Side-chain substitutions in a minibinder against Brachyspira hemerythrin

A phenylalanine on the surface of a helix was the most distinctive residue of this site on Brachyspira hemerythrin. It lay beside a strip of nonpolar side chains running between neighbouring helices, with charged residues along the borders. The binder was a helical miniprotein of 73 residues. Every structure and every effect on binding described here was computed, not measured.

Target sequence: MTIVNDEKYIVWKDTFNTGYKRIDEQHEKFVGMLNRLYDINADKDLSNPKIRQEFNSVLKDTIDYMVYHFRTEEDIMKAINYKNIAKHSSKHRDFSNKIFDEVKNYTANNYIDIVSLITYLRNWLFNHILIEDKAFVYELKAILKKTDN

Starting binder sequence: GIRAELKAVAAQLIAKLDDERRVAGDGSDDPDLIRFFLEIFSLLFAYISLMNDPNASDAALDETIRKIRVALQ

This is the structural model for those sequences.
């Protein structure tokens, strides 16, 4: 018997944690936002203008929060002179380019392929967490350990 | 009307940013530039949301037009 239907689009796992609380909290917030976008698309009628407005509002909030998250990371990377900042920033550029392409398509065609967009955001976020942010936080923690001594 | 004006200025901003990304390719990994583009993309997404909201007030539409015109400078 399934007691609770708790099928989230993304289930947070301990292996997603980088080990730096501020970054990990921001990542968990993004997962929550992606889960909300997915739930609106899966559970509600997006042909209804009010539901579409809700989806668009959550998507805008997600983009705005990503800008905030990028600023957090870039401020820290600058403060520690992170040597791979250019590579890390190129992943942020890939996200920015995808968002711009979606804005252009939506403006021209009044259409967003929502499943494709949510899938892209999930995959981008996992690659960002598991590769770029783990590498960045590993260097950050090494520096913080030195200053504790 | 006001919605036609909003659509026109949004199209101008998109074209300008598209050109700037193609021309400024050597600065594309600059974190400050990437965040600046994302902030403008969020503004354009607000535009899309307003165009899809039949109940959007003229004040909201005018404010978005104003912000887009500032970004075009």
């Amino acid at each position: 018997m399934t007691i609770v239907n708790d099928e989230k689009y993304i289930v947070w796992k301990d292996t997603f944690n980088t080990g730096y609380k501020r970054i990990d909290e921001q990542h968990e917030k993004f997962v929550g936002m992606l889960n909300r976008l997915y739930d609106i698309n899966a559970d509600k009628d997006l042909s209804n203008p009010k539901i579409r407005q809700e989806f668009n509002s959550v998507l805008k909030d997600t983009i705005d929060y990503m800008v905030y998250h990028f600023r957090t990371e870039e401020d820290i990377m600058k403060a520690i002179n992170y040597k791979n900042i250019a590579k890390h920033s190129s992943k942020h550029r890939d996200f920015s380019n995808k968002i711009f392409d979606e804005v252009k398509n939506y403006t021209a065609n009044n259409y967003i392929d929502i499943v494709s967009l949510i899938t892209y955001l999930r995959n981008w976020l996992f690659n960002h967490i598991l590769i770029e942010d783990k590498a960045f936080v590993y260097e950050l923690k090494a520096i913080l350990k030195k200053t504790d001594n | 009307g006001i919605r036609a004006e909003l659509k026109a200025v949004a199209a101008q901003l998109i074209a300008k940013l598209d050109d700037e990304r193609r021309v400024a390719g050597d600065g594309s990994d600059d974190p400050d530039l990437i965040r600046f583009f994302l902030e403008i993309f969020s503004l354009l997404f607000a535009y899309i949301s307003l165009m899809n909201d039949p109940n959007a007030s003229d004040a909201a539409l005018d404010e978005t037009i104003r912000k887009i015109r500032v970004a075009l400078q």

Each variant carried one substitution in the binder and was compared with the template, meaning the best design up to that point. The starting binder was the first template.

Ile14Tyr, in the binder's first helix, was predicted to be severely damaging. Ile14 had rested against the target's Phe100, the surface phenylalanine, and against Lys104 and Thr107. With tyrosine the binder could not be placed reliably, so there were no new contacts to interpret. A long, rigid phenol may have been too much for a space that suited a compact aliphatic group.

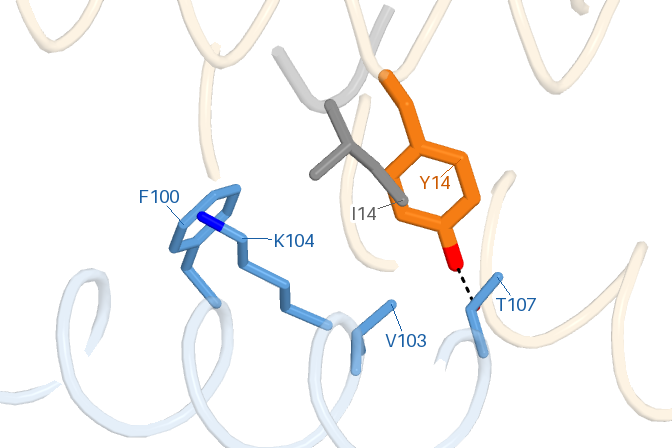
Ile14Tyr, with the old side chain in gray, the new one in orange, and target residues Phe100, Val103, Lys104 and Thr107 in blue. These views use one predicted model apiece and draw its polar contacts as dashes; a bond that most other predictions lack is treated as absent in the text.

Asn52Val, at the end of the second helix, left predicted binding unchanged. The asparagine had formed a hydrogen bond with target Tyr106, whereas valine only grazed Tyr106 and Asn56. Binder Phe45 also lost its contact with target Lys60. A hydrogen bond at the edge of an interface competes with water, which may be why this one seemed dispensable. The template was kept.

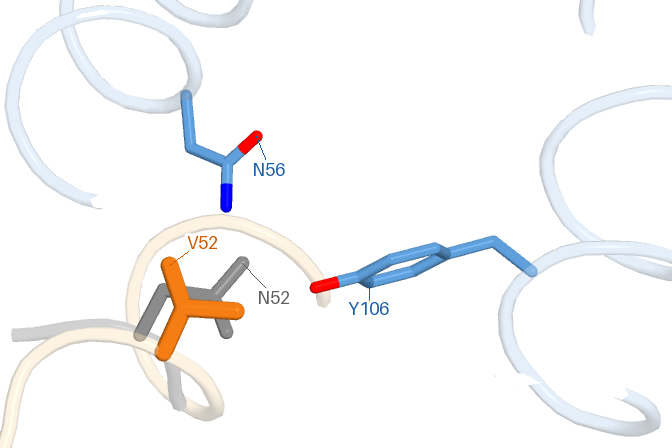
Asn52Val near target Asn56 and Tyr106, with the old binder superimposed on the new pose.

Phe45Gln, in the second helix, gave a large predicted loss. The phenyl ring had lain against target Leu59, Val103 and Tyr106, as well as Asn56 and Lys60. The glutamine variant yielded no trustworthy model of the complex. This patch was largely hydrophobic, and an amide placed there would probably have given up its water without finding adequate partners.

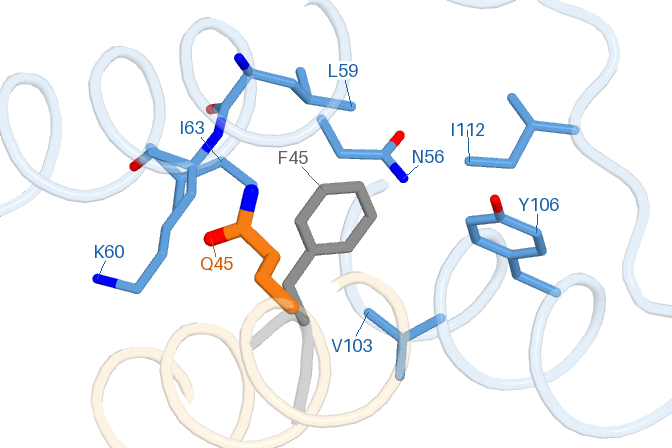
Phe45Gln superimposed on the earlier design's pose, among target residues including Leu59, Ile63, Val103 and Tyr106.

Arg35His, early in the second helix, was predicted to be tolerated, with no gain over the template. Arginine had made a salt bridge with target Glu74, but it also lay against Arg71 and near Lys78, both positive like itself. Histidine touched target Phe70, Arg71 and Glu74 and hydrogen-bonded to the glutamate. Losing an attraction while easing a repulsion could have left the balance about even.

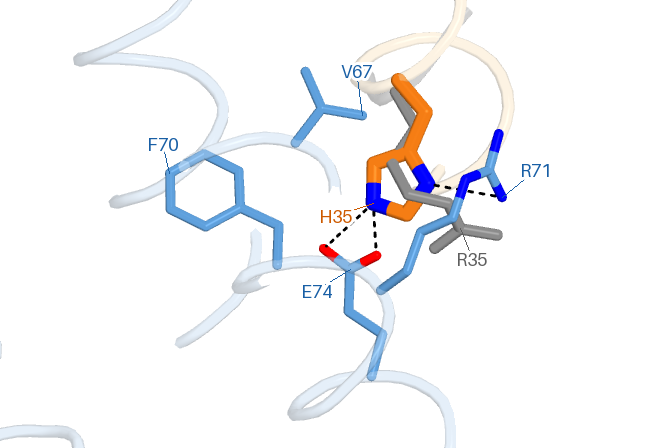
Arg35His with target Val67, Phe70, Arg71 and Glu74.

With Ser42Trp, midway along the second helix, predicted affinity fell. The serine had hydrogen-bonded to target Asp64, and no dependable binding arrangement emerged for the tryptophan. Since this position faced the target helix closely, the indole probably lacked room, besides removing a hydroxyl well suited to the carboxylate. Serine was retained.

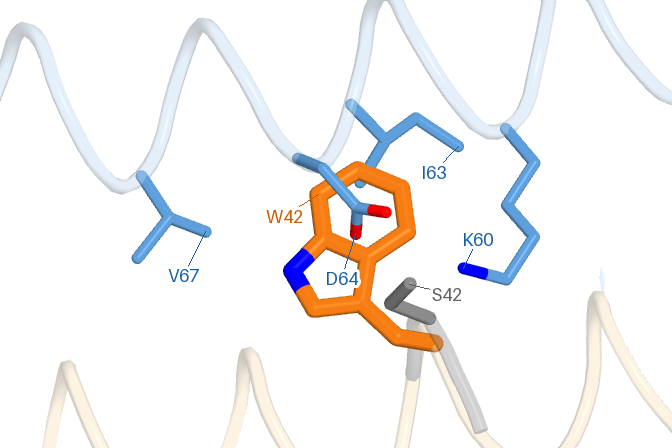
Ser42Trp overlaid on the earlier design's pose, beside target Lys60, Ile63, Asp64 and Val67.

Ile40Ser, also in the second helix, gave a large predicted gain. Neither side chain made a persistent contact with the target. The differences appeared nearby, where binder Ile34 came to touch target Phe70, and binder Arg35 and Glu39 both settled against target Val67. The substitution may have altered how the helix sat within the binder, and so how it met the target, but contacts at position 40 did not explain the result. This variant became the template.

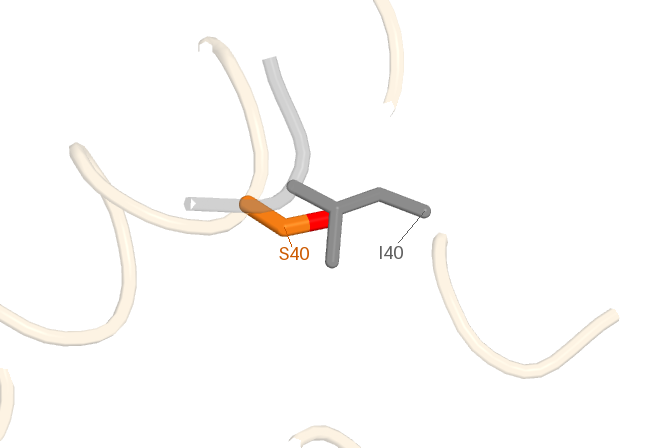
Ile40Ser, with no target residue near enough to be drawn.

Phe45Val made the modelled interaction stronger. In the template, the ring had spanned target Leu59, Lys60 and Ile63 on one helix and Val103 and Tyr106 on the other. Valine kept to the first of these helices, touching Asn56, Leu59 and Lys60. Elsewhere, binder Asp26 gained a backbone hydrogen bond with target Asn97, while binder Ile34 and Phe37 lost contact with target Phe70 and Phe100, respectively. Together with the glutamine result, this suggested that the position needed nonpolar character, and that a smaller group let the helix seat more comfortably. Val45 was carried forward with Ser40.

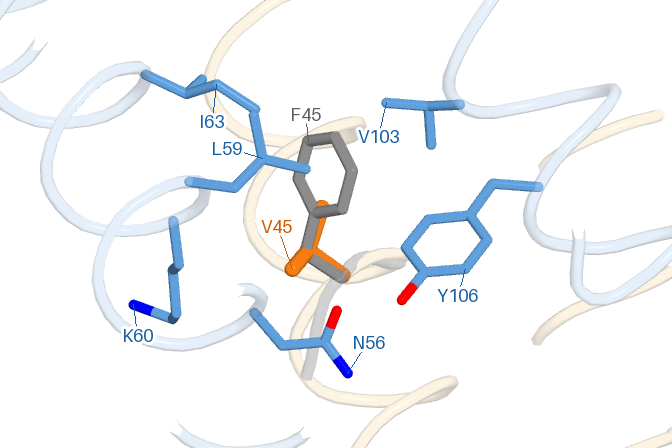
Phe45Val with target Asn56, Leu59, Lys60, Ile63, Val103 and Tyr106.

Asp29Thr, in the loop between the first two helices, had no appreciable effect on predicted binding. Aspartate had touched target Ser90 and formed a salt bridge with Arg93. Threonine lay against target Ser89 and Ser90 without that charge pair, and the backbone hydrogen bond between binder Asp26 and target Asn97 disappeared. The salt bridge was perhaps too exposed to contribute much. The template kept Asp29.

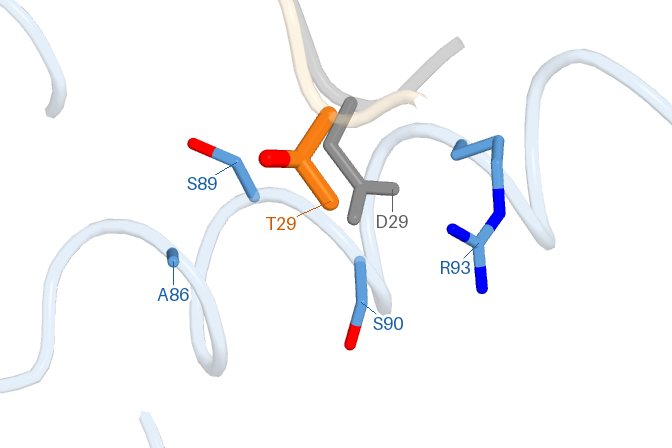
Asp29Thr beside target Ala86, Ser89, Ser90 and Arg93.

Ile34Tyr, near the start of the second helix, sharply reduced predicted binding. Isoleucine had sat against target His92 and Arg93. Tyrosine kept those neighbours, reached Phe70, and hydrogen-bonded to Glu74, Ser89 and His92, with a backbone hydrogen bond to Ser96. The binder loop also changed partners, gaining a backbone bond from Ser28 to target Arg93 and losing the one from Asp26 to target Asn97. The richer contacts did not account for the loss. Possibly the cost of fitting the ring and burying its hydroxyl exceeded what the new bonds returned.

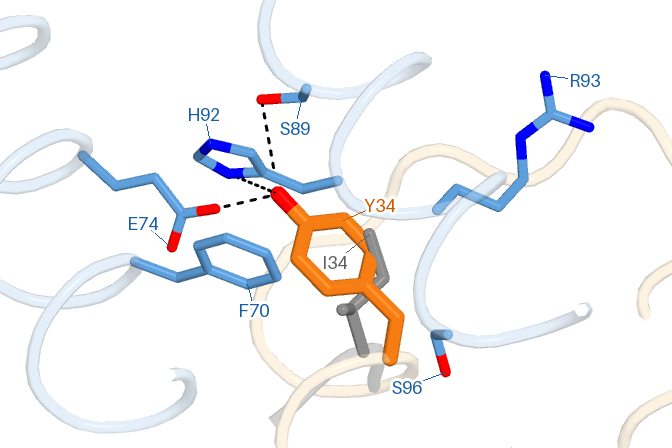
Ile34Tyr among target Phe70, Glu74, Ser89, His92, Arg93 and Ser96.

Arg35Val was predicted to be neutral and was not adopted. Arginine had touched target Val67 and paired with Glu74, close to the like charge of Arg71. Valine simply leaned on Arg71, and binder Ile34 regained contact with target Phe70. As with histidine, the salt bridge appeared expendable when the neighbouring repulsion went with it.

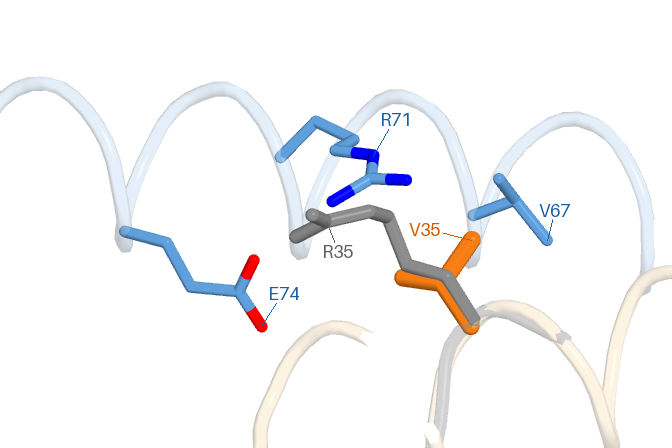
Arg35Val with target Val67, Arg71 and Glu74.

After Asp26Ser, in the loop, predicted affinity stayed level. The backbone hydrogen bond at this position moved from target Asn97 to Arg93, and binder Asp29 picked up a contact with target Ser89. An interaction made through the backbone would plausibly depend little on the carboxylate. The template was unchanged.

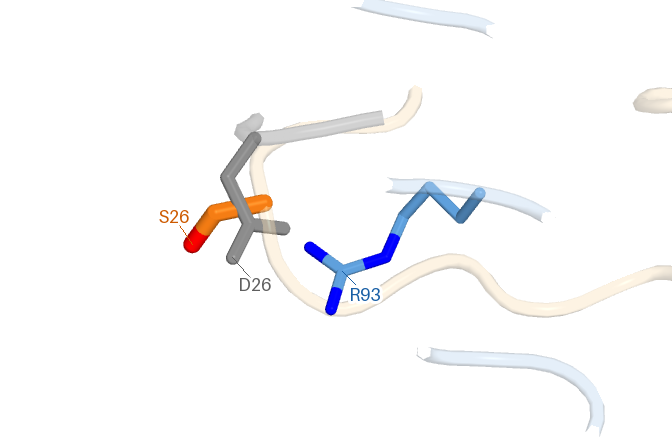
Asp26Ser next to target Arg93.

Asp18Glu, in the first helix, produced neither a predicted gain nor a loss. Both acids lay against target Phe100 and Lys104 and formed a salt bridge with the lysine. The flexible lysine presumably accommodated the extra methylene group, and Asp18 stayed in the template.

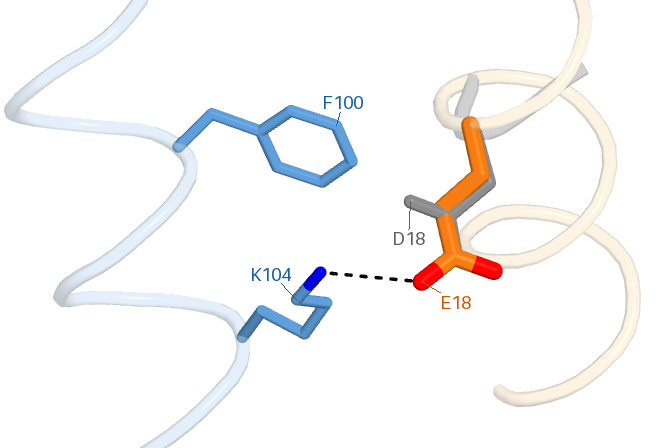
Asp18Glu with target Phe100 and Lys104.

Val45Met made the modelled interaction weaker. Methionine retained valine's contacts with target Asn56, Leu59 and Lys60 and extended to Val103 and Tyr106, much as phenylalanine had. Binder Phe41 also gained a contact with target Ile63. However, hydrogen bonds were lost from binder Ser49 to target Asn56 and from binder Asn52 to target Asn110, along with the backbone bond between binder Asp26 and target Asn97. The longer side chain may have propped the end of the helix away from the target. Valine remained, consistent with a preference here for a group both small and nonpolar.

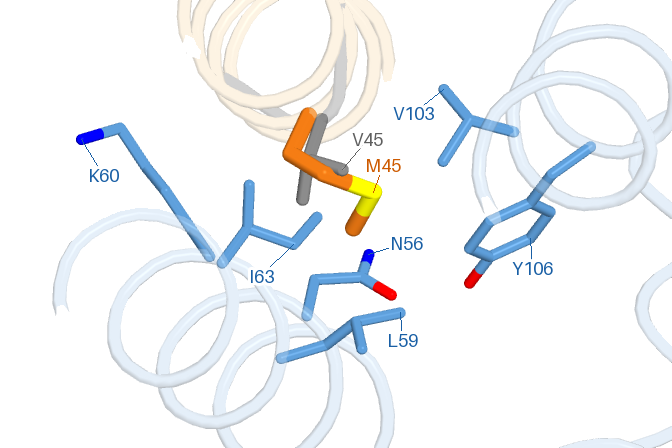
Val45Met among target Asn56, Leu59, Lys60, Ile63, Val103 and Tyr106.

Phe41Ala, in the middle of the second helix, was predicted to be advantageous. The ring had covered target Ser96, Ile99, Phe100 and Val103, of which alanine reached only Val103. Binder Arg21 gained a hydrogen bond to target Asn97, and binder Asp29 and Ile34 gained contacts with target Ser89 and Phe70, respectively. Meanwhile binder Ile14 drew away from target Thr107, and binder Asp18 no longer pressed against target Phe100 and Lys104, though its salt bridge survived. Removing a bulky central group may have let the rest of the binder fit better, but this mixed exchange of contacts did not settle the cause. Ala41 joined Ser40 and Val45 in the template.

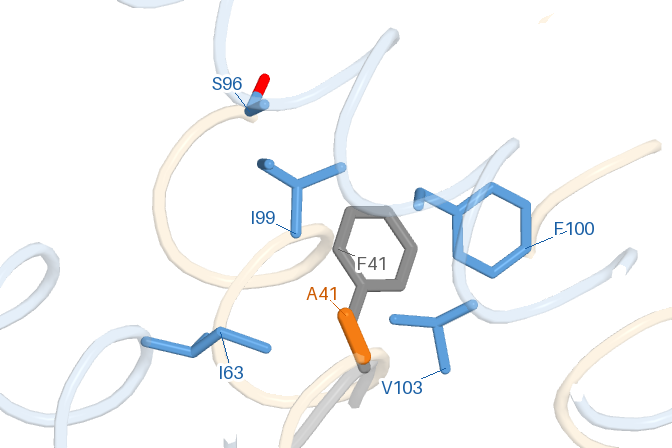
Phe41Ala with target Ile63, Ser96, Ile99, Phe100 and Val103.

Asp29Thr, made on this new template, again left predicted binding unchanged. Threonine preserved the contacts with target Ser89 and Ser90 and gave up the salt bridge to Arg93. Binder Arg21 exchanged its hydrogen bond to target Asn97 for contact with Phe100, while binder Pro31 and Ile34 lost touch with target Glu74 and Ser89, respectively. The charge pair thus seemed optional in both backgrounds, and the substitution was not carried forward.

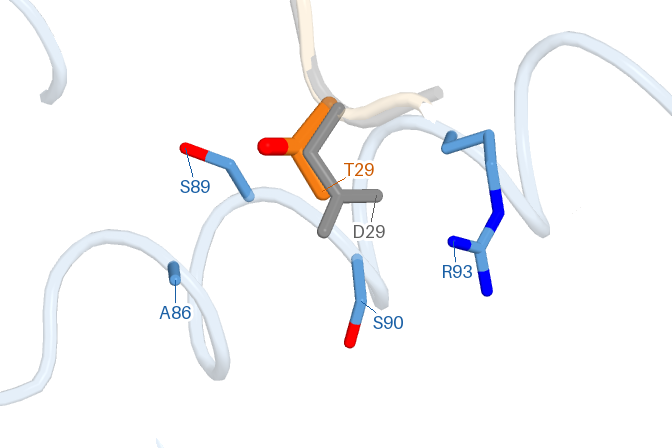
Asp29Thr with target Ala86, Ser89, Ser90 and Arg93.

Arg35Thr was predicted to be tolerated but did not displace the template. Arginine had stretched across target Val67, Arg71 and Glu74, pairing with the glutamate. Threonine touched Arg71 and hydrogen-bonded to it, and binder Asp32 formed a salt bridge with the same arginine. Binder Leu38 lost contact with target Met66. Turning Arg71 from a like-charged neighbour into a partner may have offset what was given up.

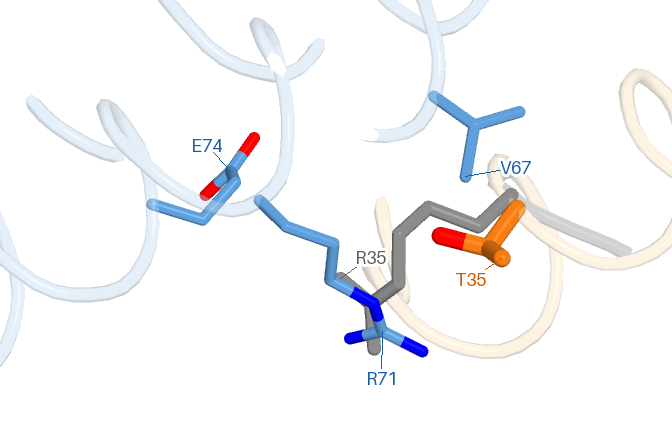
Arg35Thr beside target Val67, Arg71 and Glu74.

With Arg35His on the same template, the modelled interaction was about as strong as before. Histidine touched the same target residues as arginine, Val67, Arg71 and Glu74, and replaced the salt bridge to Glu74 with a hydrogen bond. Binder Ile34 and Leu38 lost their respective contacts with target Ser89 and Met66. This border position appeared to accept quite different chemistries, and arginine was left in place.

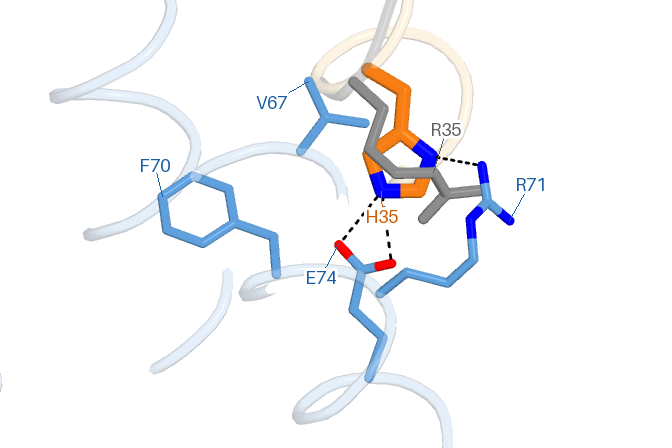
Arg35His alongside target Val67, Arg71 and Glu74.

Leu38Tyr, in the second helix, caused a steep fall in predicted affinity. Leucine had nestled between the target helices, among Ile63, Met66, Val67, Phe70, Phe95, Ser96 and Ile99. Tyrosine lost Ile63 and Ile99 and hydrogen-bonded to the target backbone at His92 and Ser96. Binder Asp29 came away from target Ser89 and Ser90, and binder Ile34 from target Phe70, although new contacts formed at binder Arg21, Ser28 and Ala41. The likeliest reading was that a branched aliphatic group matched this hydrophobic pocket, while the longer, polar-tipped ring disturbed the surrounding fit.

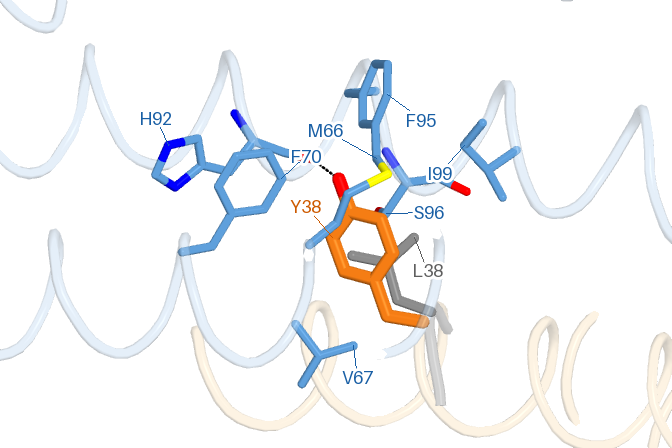
Leu38Tyr among target Met66, Val67, Phe70, His92, Phe95, Ser96 and Ile99.

Glu39Gln, in the second helix, made essentially no difference to predicted binding and was not kept. Glutamate and glutamine both rested against target Val67. That contact probably came from the methylene groups they share, leaving little role for the charge.

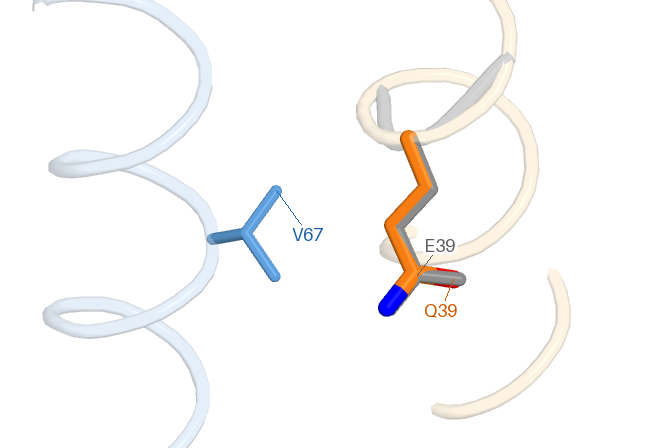
Glu39Gln next to target Val67.

The best design overall carried Ile40Ser, Phe41Ala and Phe45Val, and its predicted binding was greatly improved over the start, with a confidently modelled interface.

Final binder sequence: GIRAELKAVAAQLIAKLDDERRVAGDGSDDPDLIRFFLESASLLVAYISLMNDPNASDAALDETIRKIRVALQ

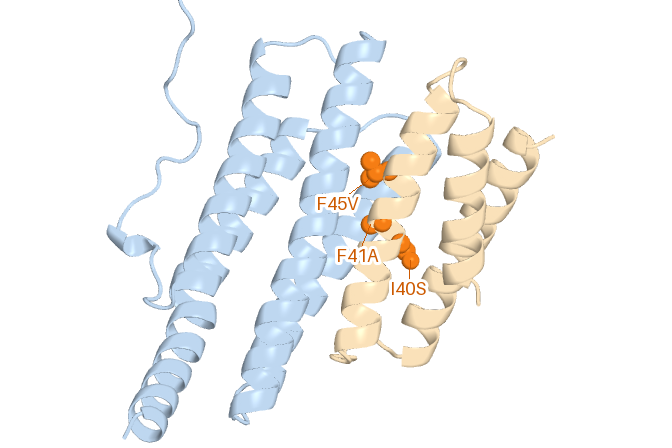
The whole final complex, with the target in pale blue, the binder in pale orange and the side chains that differ from the start as orange spheres.

Taken together, the predictions favored a binder helix laid along the target's nonpolar strip with side chains of modest size. Binder Leu38 filled the pocket around target Val67, Phe70, Phe95 and Ile99, binder Ile34 lay against target Phe70, His92 and Arg93, and binder Ile14 met target Lys104 from the first helix. Branched aliphatic residues were strongly preferred to tyrosine at each of these positions. Alanine was favored over phenylalanine at 41, and a compact nonpolar valine did best at 45. Serine suited position 42, where it hydrogen-bonded to target Lys60 and Asp64, and also position 40, away from the contact surface. Target Phe100 was covered by binder Leu17, Phe37 and Leu44, which were not varied.

The polar border was more permissive, with the substitutions tried at binder positions 18, 26, 29, 35, 39 and 52 leaving predicted affinity about the same. What the predictions disfavored was aromatic bulk at 14, 34, 38, 41, 42 and 45, and a long or polar side chain at 45. On this target, a side chain that reached further or added hydrogen bonds could still be predicted to bind worse than a smaller one.